User: The target is a bacterial VapC family toxin from a type II toxin-antitoxin system, and the binder is a nanobody.

Target sequence: MLALVDSGAQVGISAVAWYEFSRGPRTPQQLAVARSFFGPEGVASFSEAVAADAAEVFRSLGCPRTRGNDIAIGVTAVHHGALLLTRNMRDFAGIPDLQLLQA

Starting nanobody: QVQLVESGGGLVQAGGSLRLSCTASGYTGSPPRMAWYRQAPGKERELVAAISSKGYTNYADSVKGRFTISRDNTKNTVSLQMDSLKPEDTAVYYCNARVPDTERIYVENFWGQGTQVTVSS

Where do they meet?

Model: The site spans target strands bearing Val5 to Ser7, Leu83 and Gln99, helices bearing Asp53 and Val75 to His80, and loops around Gly8, Gly81 and Asp97. The nanobody's CDR3 lies against the strands, CDR2 faces the helices and Asp97, and CDR1 reaches Gly81. Numbering is sequential along each chain, not an antibody scheme. All structures and outcomes here are computed, with no experimental check.

User: What does V107H do?

Model: Predicted binding is much weaker. The binder's Val107, in CDR3, packs against target Val5 and makes a backbone-to-backbone hydrogen bond with Gly8. With histidine, no reliable pose emerges. A larger, polar ring may fit poorly where the backbones run so close.

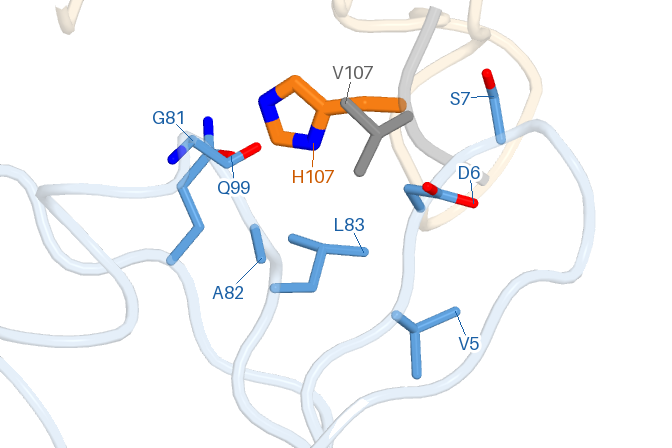
V107H near target Val5, Asp6, Ser7 and Leu83, with the old side chain gray, the new one orange and target residues blue. In every panel, a dashed line is a polar contact in that particular model; the text follows the consensus of the predictions, so the two can differ.

User: And Y106V, next door?

Model: It gives weaker predicted binding. The binder's Tyr106 covers target Gly8 and Ala9, while the valine design's placement is uncertain. Such small residues leave a surface that a broad ring probably covers better than a short side chain.

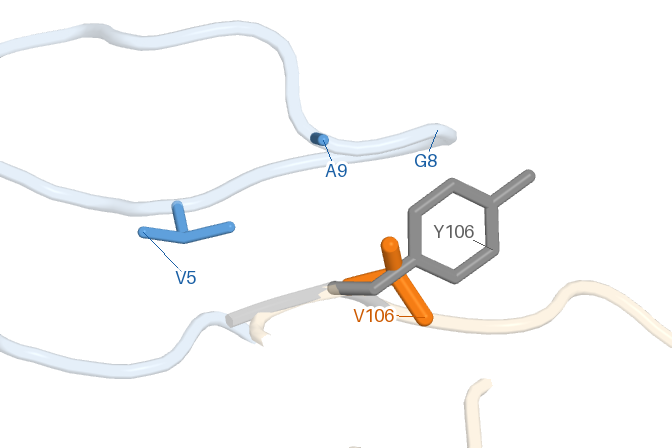
Y106V beside target Val5, Gly8 and Ala9.

User: What about S52A+R98V?

Model: Binding is predicted to be far weaker, and the complex is not modelled with confidence. In CDR2, Ser52 hydrogen-bonds to target Asp97. In CDR3, Arg98 forms a salt bridge with target Asp6, rests against Ser7 and hydrogen-bonds to the His80 backbone. Neither new side chain can make those polar bonds, but this design cannot apportion the loss.

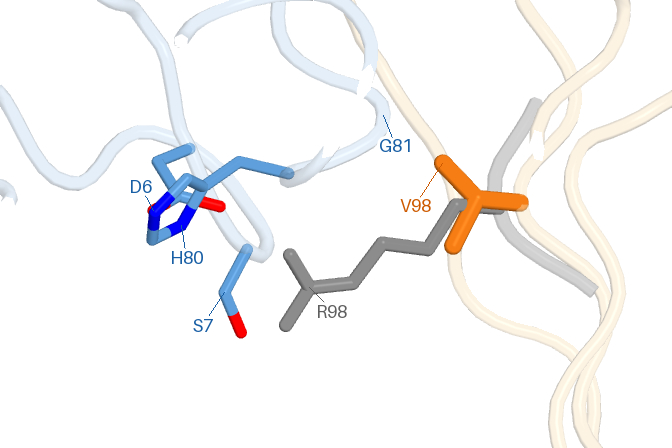
R98V near target Asp6, Ser7, His80 and Gly81, overlaid on the earlier pose.

User: How does S53H+N109D fare?

Model: Predicted binding is stronger, making this the best design so far. The binder's His53 keeps the backbone hydrogen bond that serine makes to target Asp97. In CDR3, Asn109 only grazes target Ser7 and Gly8, whereas Asp109 hydrogen-bonds to Ser7, whose hydroxyl is a natural partner for a carboxylate. CDR2 also gains packing, with Ser52 against target Asp97, Tyr56 against Pro96 and Asn58 against His79. Either edit could be responsible, and both carry forward.

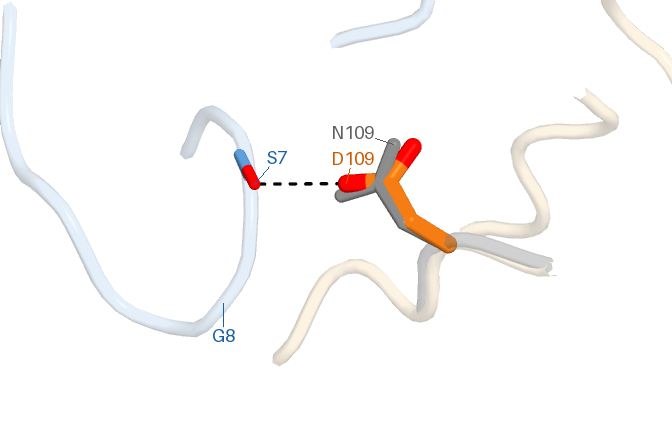
N109D beside target Ser7 and Gly8.

User: What happens with D101N?

Model: The prediction is weaker binding. Position 101 in CDR3 only brushes target Leu83, as either aspartate or asparagine, so the contacts don't explain the change.

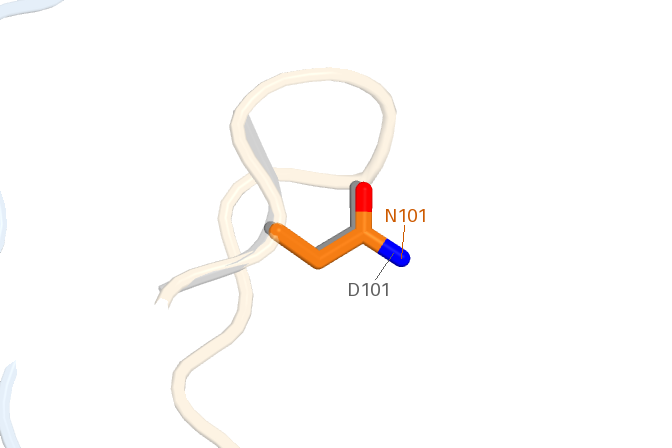
D101N, with no target residue close enough to be drawn.

User: And Y56R?

Model: Predicted binding comes out weaker. In CDR2, Tyr56 lies against target Asp53 and Pro96. Arginine could in principle pair with that aspartate, but no dependable pose supports this. The spot may suit an aromatic face better than a flexible, charged chain.

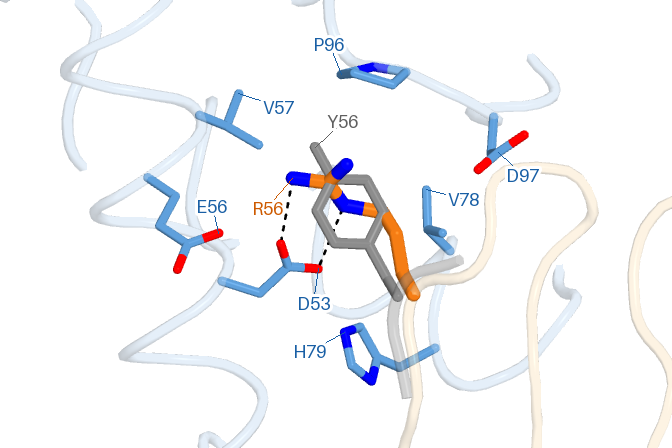
Y56R among target Asp53, Glu56, Val57, Val78, His79 and Pro96.

User: What does R33T+R98Q do?

Model: It makes predicted binding much weaker, leaving the binding mode unresolved. In CDR1, Arg33 hydrogen-bonds to the backbone of target His79 and touches Gly81. Arg98 meets Gly81 too, alongside its bonds to Asp6 and His80. Both replacements are shorter and neutral, so lost reach and charge are plausible causes, though their effects cannot be separated.

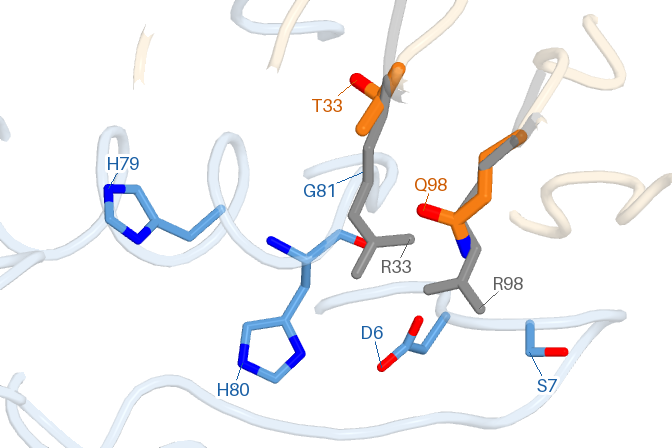
R33T and R98Q near target Asp6, Ser7, His79, His80 and Gly81, overlaid on the earlier pose.

User: How about N58G?

Model: Far weaker binding is predicted. The binder's Asn58, in CDR2, sits against target His79, and the glycine design has no trustworthy placement. Glycine removes the contacting side chain and may also loosen the binder's backbone.

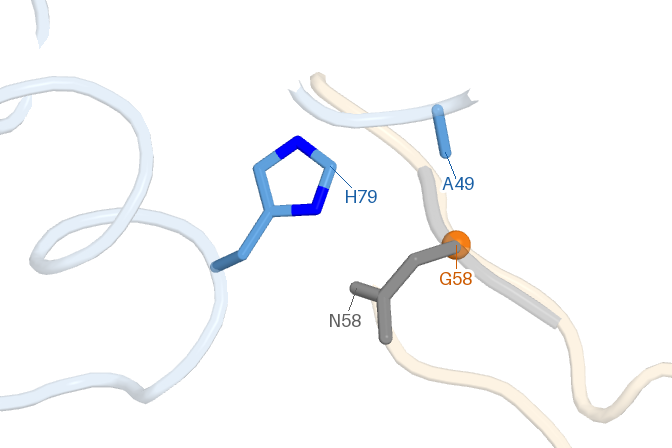
N58G near target Ala49 and His79, overlaid on the earlier pose.

User: What about R98D alone?

Model: Predicted binding is much weaker, with no clear docking arrangement. Aspartate puts a negative charge where the binder's arginine pairs with target Asp6, and it cannot donate a hydrogen bond to the His80 backbone. Changing this position alone is enough for a large loss.

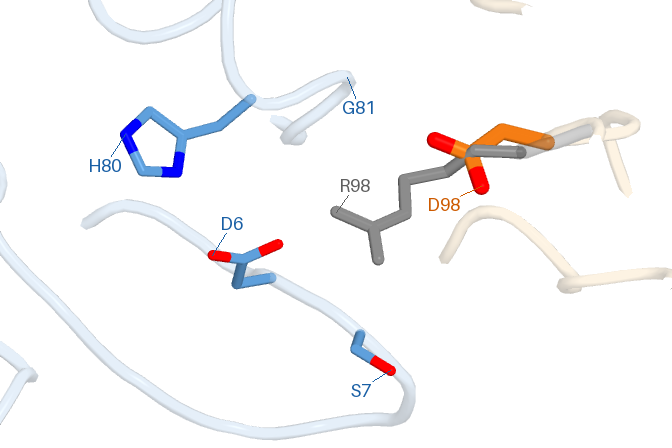
R98D near target Asp6, Ser7, His80 and Gly81, overlaid on the earlier pose.

User: And K54N+D101W?

Model: Together they give far weaker predicted binding and an uncertain pose. In CDR2, Lys54 lies along target Pro96 and Asp97, with a backbone hydrogen bond to the latter, while the binder's Asp101 hardly meets the target. Losing lysine's length and charge could matter, as could tryptophan's bulk.

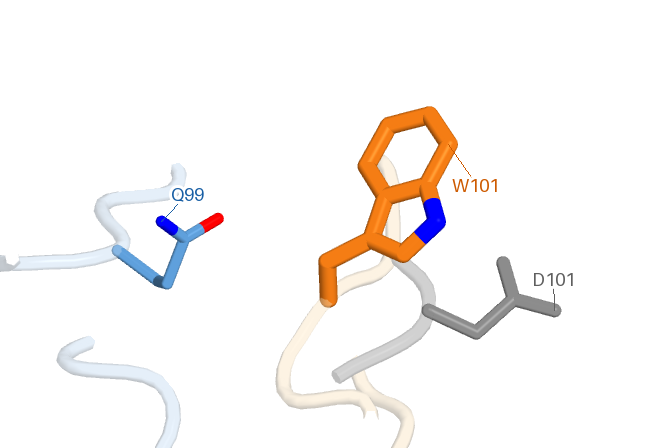
D101W near target Gln99, overlaid on the earlier pose.

User: What does R98Y give?

Model: Much weaker predicted binding, again without a convincing pose. Tyrosine is large and can donate a hydrogen bond, but cannot form the salt bridge with target Asp6. This suggests that the position needs arginine's charge and reach, beyond mere size.

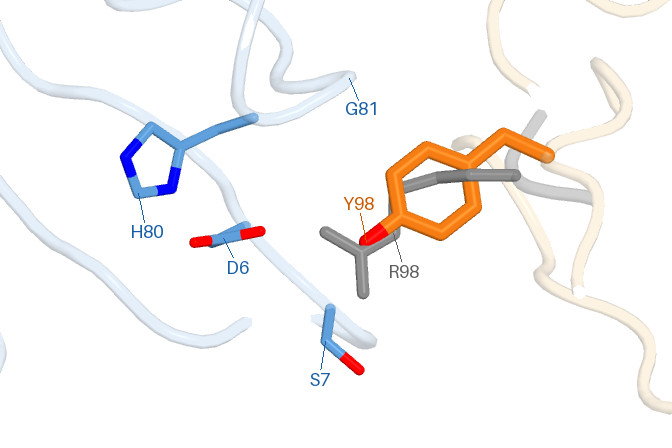
R98Y near target Asp6, Ser7, His80 and Gly81, overlaid on the earlier pose.

User: How does D101I do?

Model: Binding is expected to be far weaker, and the nanobody cannot be placed reliably. Asp101's faint contact with target Leu83 doesn't account for that. Since even the similar asparagine fares worse, aspartate may help hold CDR3 in shape.

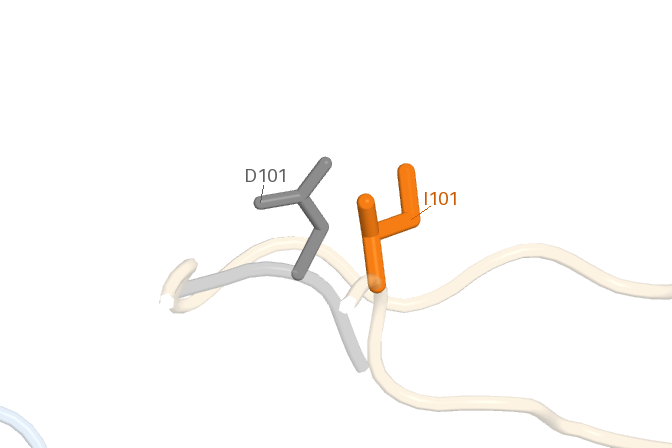
D101I overlaid on the earlier pose, with no target residue close enough to be drawn.

User: And N58I?

Model: Predicted binding is weaker, though by less than with glycine. The binder's Ile58 still packs against target His79, as asparagine does. Having a side chain here seems to help, and a polar amide may suit the histidine better than a hydrocarbon.

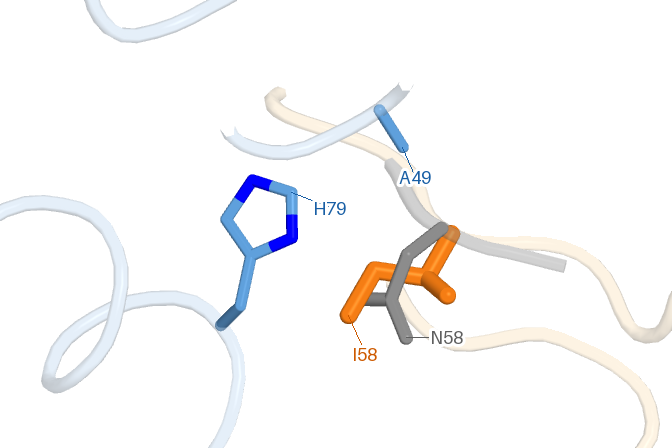
N58I beside target Ala49 and His79.

User: What about K54F?

Model: This edit leaves predicted binding much weaker and the pose in doubt. Phenylalanine could in principle keep Lys54's backbone bond to target Asp97, so the side chain probably matters. Like asparagine, it lacks lysine's flexible length and positive charge beside that acidic loop.

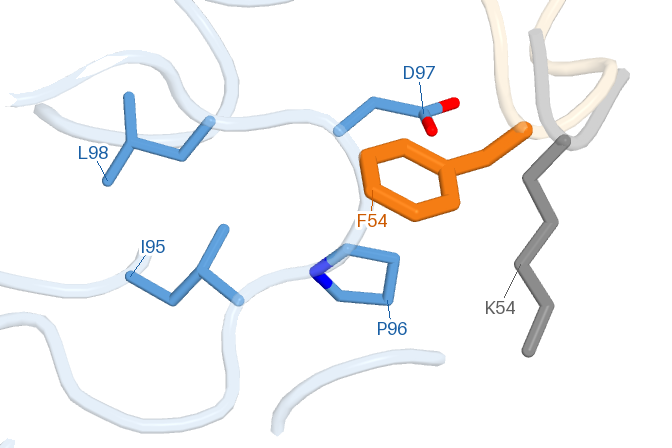
K54F near target Ile95, Pro96, Asp97 and Leu98, overlaid on the earlier pose.

User: What does Y56W do?

Model: Predicted binding is much stronger, and this becomes the best design so far. The binder's Trp56 keeps tyrosine's contacts with target Asp53 and Pro96 and adds Val57, Val75, Val78 and His79. Its larger ring system probably fills a mostly hydrophobic hollow that tyrosine only partly covers, which would also explain arginine's result. Nearby, the binder's Ser52 loses its hydrogen bond and packing with target Asp97, while His53 trades its backbone bond to Asp97 for side-chain hydrogen bonding and packing.

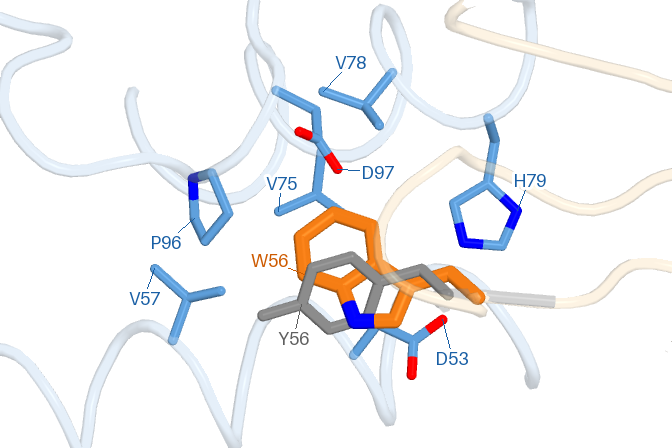
Y56W among target Asp53, Val57, Val75, Val78, His79 and Pro96.

User: And P100I?

Model: Far weaker binding is predicted. In CDR3, Pro100 nestles against target Leu83 and Gln99, whereas the isoleucine design finds no well-supported pose. Isoleucine is hydrophobic too, so proline's compact shape or its restraint on the loop probably counts.

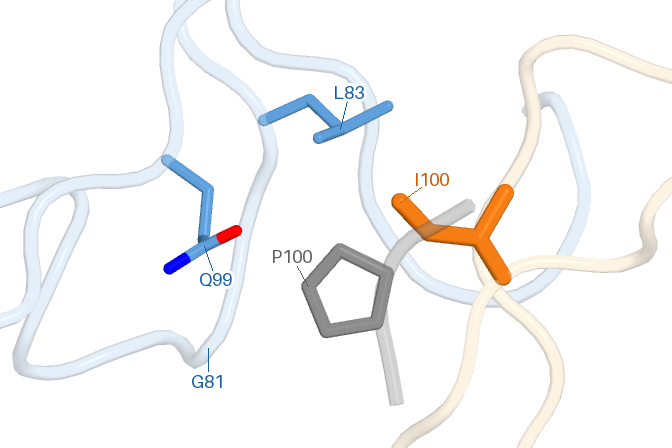
P100I near target Gly81, Leu83 and Gln99, overlaid on the earlier pose.

User: How about H53S+Y106S?

Model: The pair has weaker predicted binding. The binder's Ser53 still hydrogen-bonds to target Asp97 but lacks histidine's packing. Ser106 only skims target Val5, Gly8 and Leu83, giving up tyrosine's cover of Gly8 and Ala9. Binder Arg33 also loses packing with target His80, as do Arg98 and Val107 with Ser7. This fits the Y106V result, though the edit at position 53 may contribute.

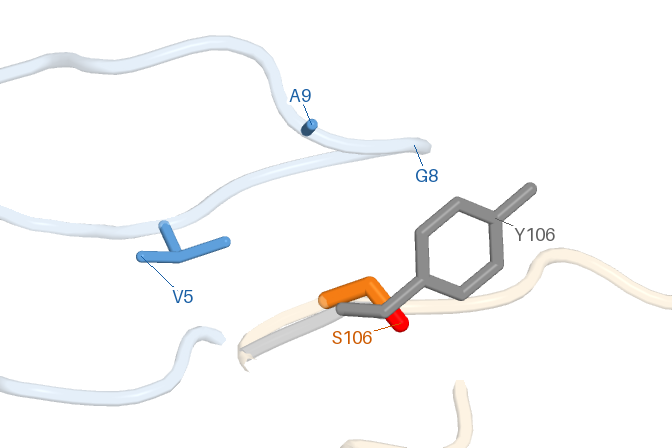
Y106S beside target Val5, Gly8 and Ala9.

User: What does S52T do?

Model: Predicted binding is stronger, so this is now the best design so far. The binder's Ser52 makes only glancing contact with target Val78 and Asp97, while Thr52 packs against Val78. Its extra methyl group plausibly extends the hydrophobic contact around Trp56.

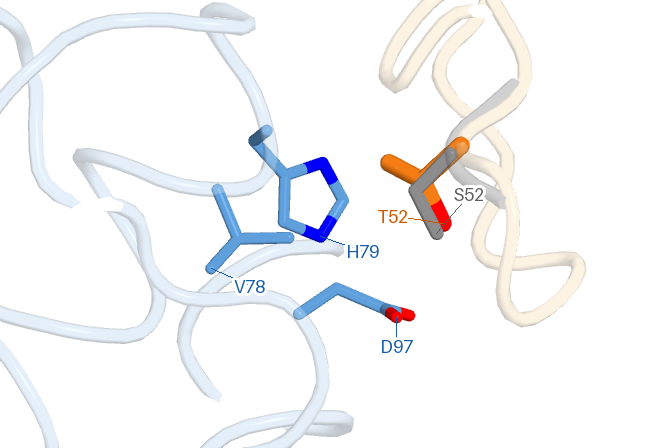
S52T near target Val78, His79 and Asp97.

User: Which design is best overall?

Model: The one carrying S52T+S53H+Y56W+N109D. Its predicted binding is much stronger than the starting nanobody's, and its interface is modelled with confidence.

Final sequence: QVQLVESGGGLVQAGGSLRLSCTASGYTGSPPRMAWYRQAPGKERELVAAITHKGWTNYADSVKGRFTISRDNTKNTVSLQMDSLKPEDTAVYYCNARVPDTERIYVEDFWGQGTQVTVSS

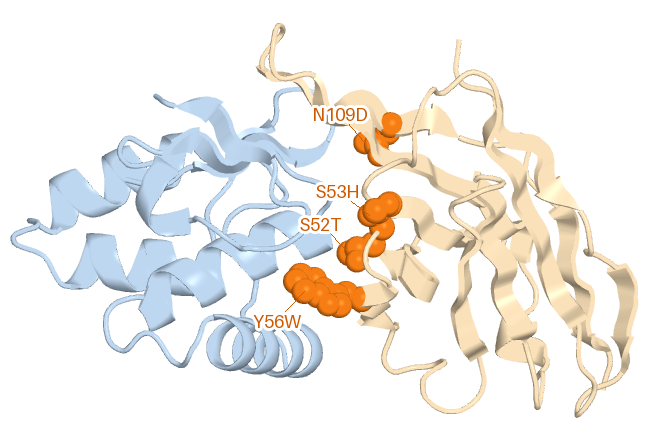
The whole final complex, with the target pale blue, the binder pale orange and side chains that differ from the start as orange spheres.

User: What does this target want from a binder?

Model: In CDR2, the predictions favor tryptophan at 56 for the hollow around target Val57, Val75 and Val78, with threonine at 52 beside it and lysine at 54 along Pro96 and Asp97. In CDR3, they favor arginine at 98 for target Asp6 and the His80 backbone, proline at 100 against Leu83, an aromatic ring at 106 over Gly8 and Ala9, and compact valine at 107.

The binder's His53, Asp109 and Arg33 all make modelled hydrogen bonds to the target, but none is changed alone, so their individual worth is less certain.

The predictions argue against removing the positive charge at binder positions 98 or 54, putting arginine at 56, shrinking 106 or placing histidine at 107. They also favor keeping Asn58 and Asp101, even though these have little direct contact with the target.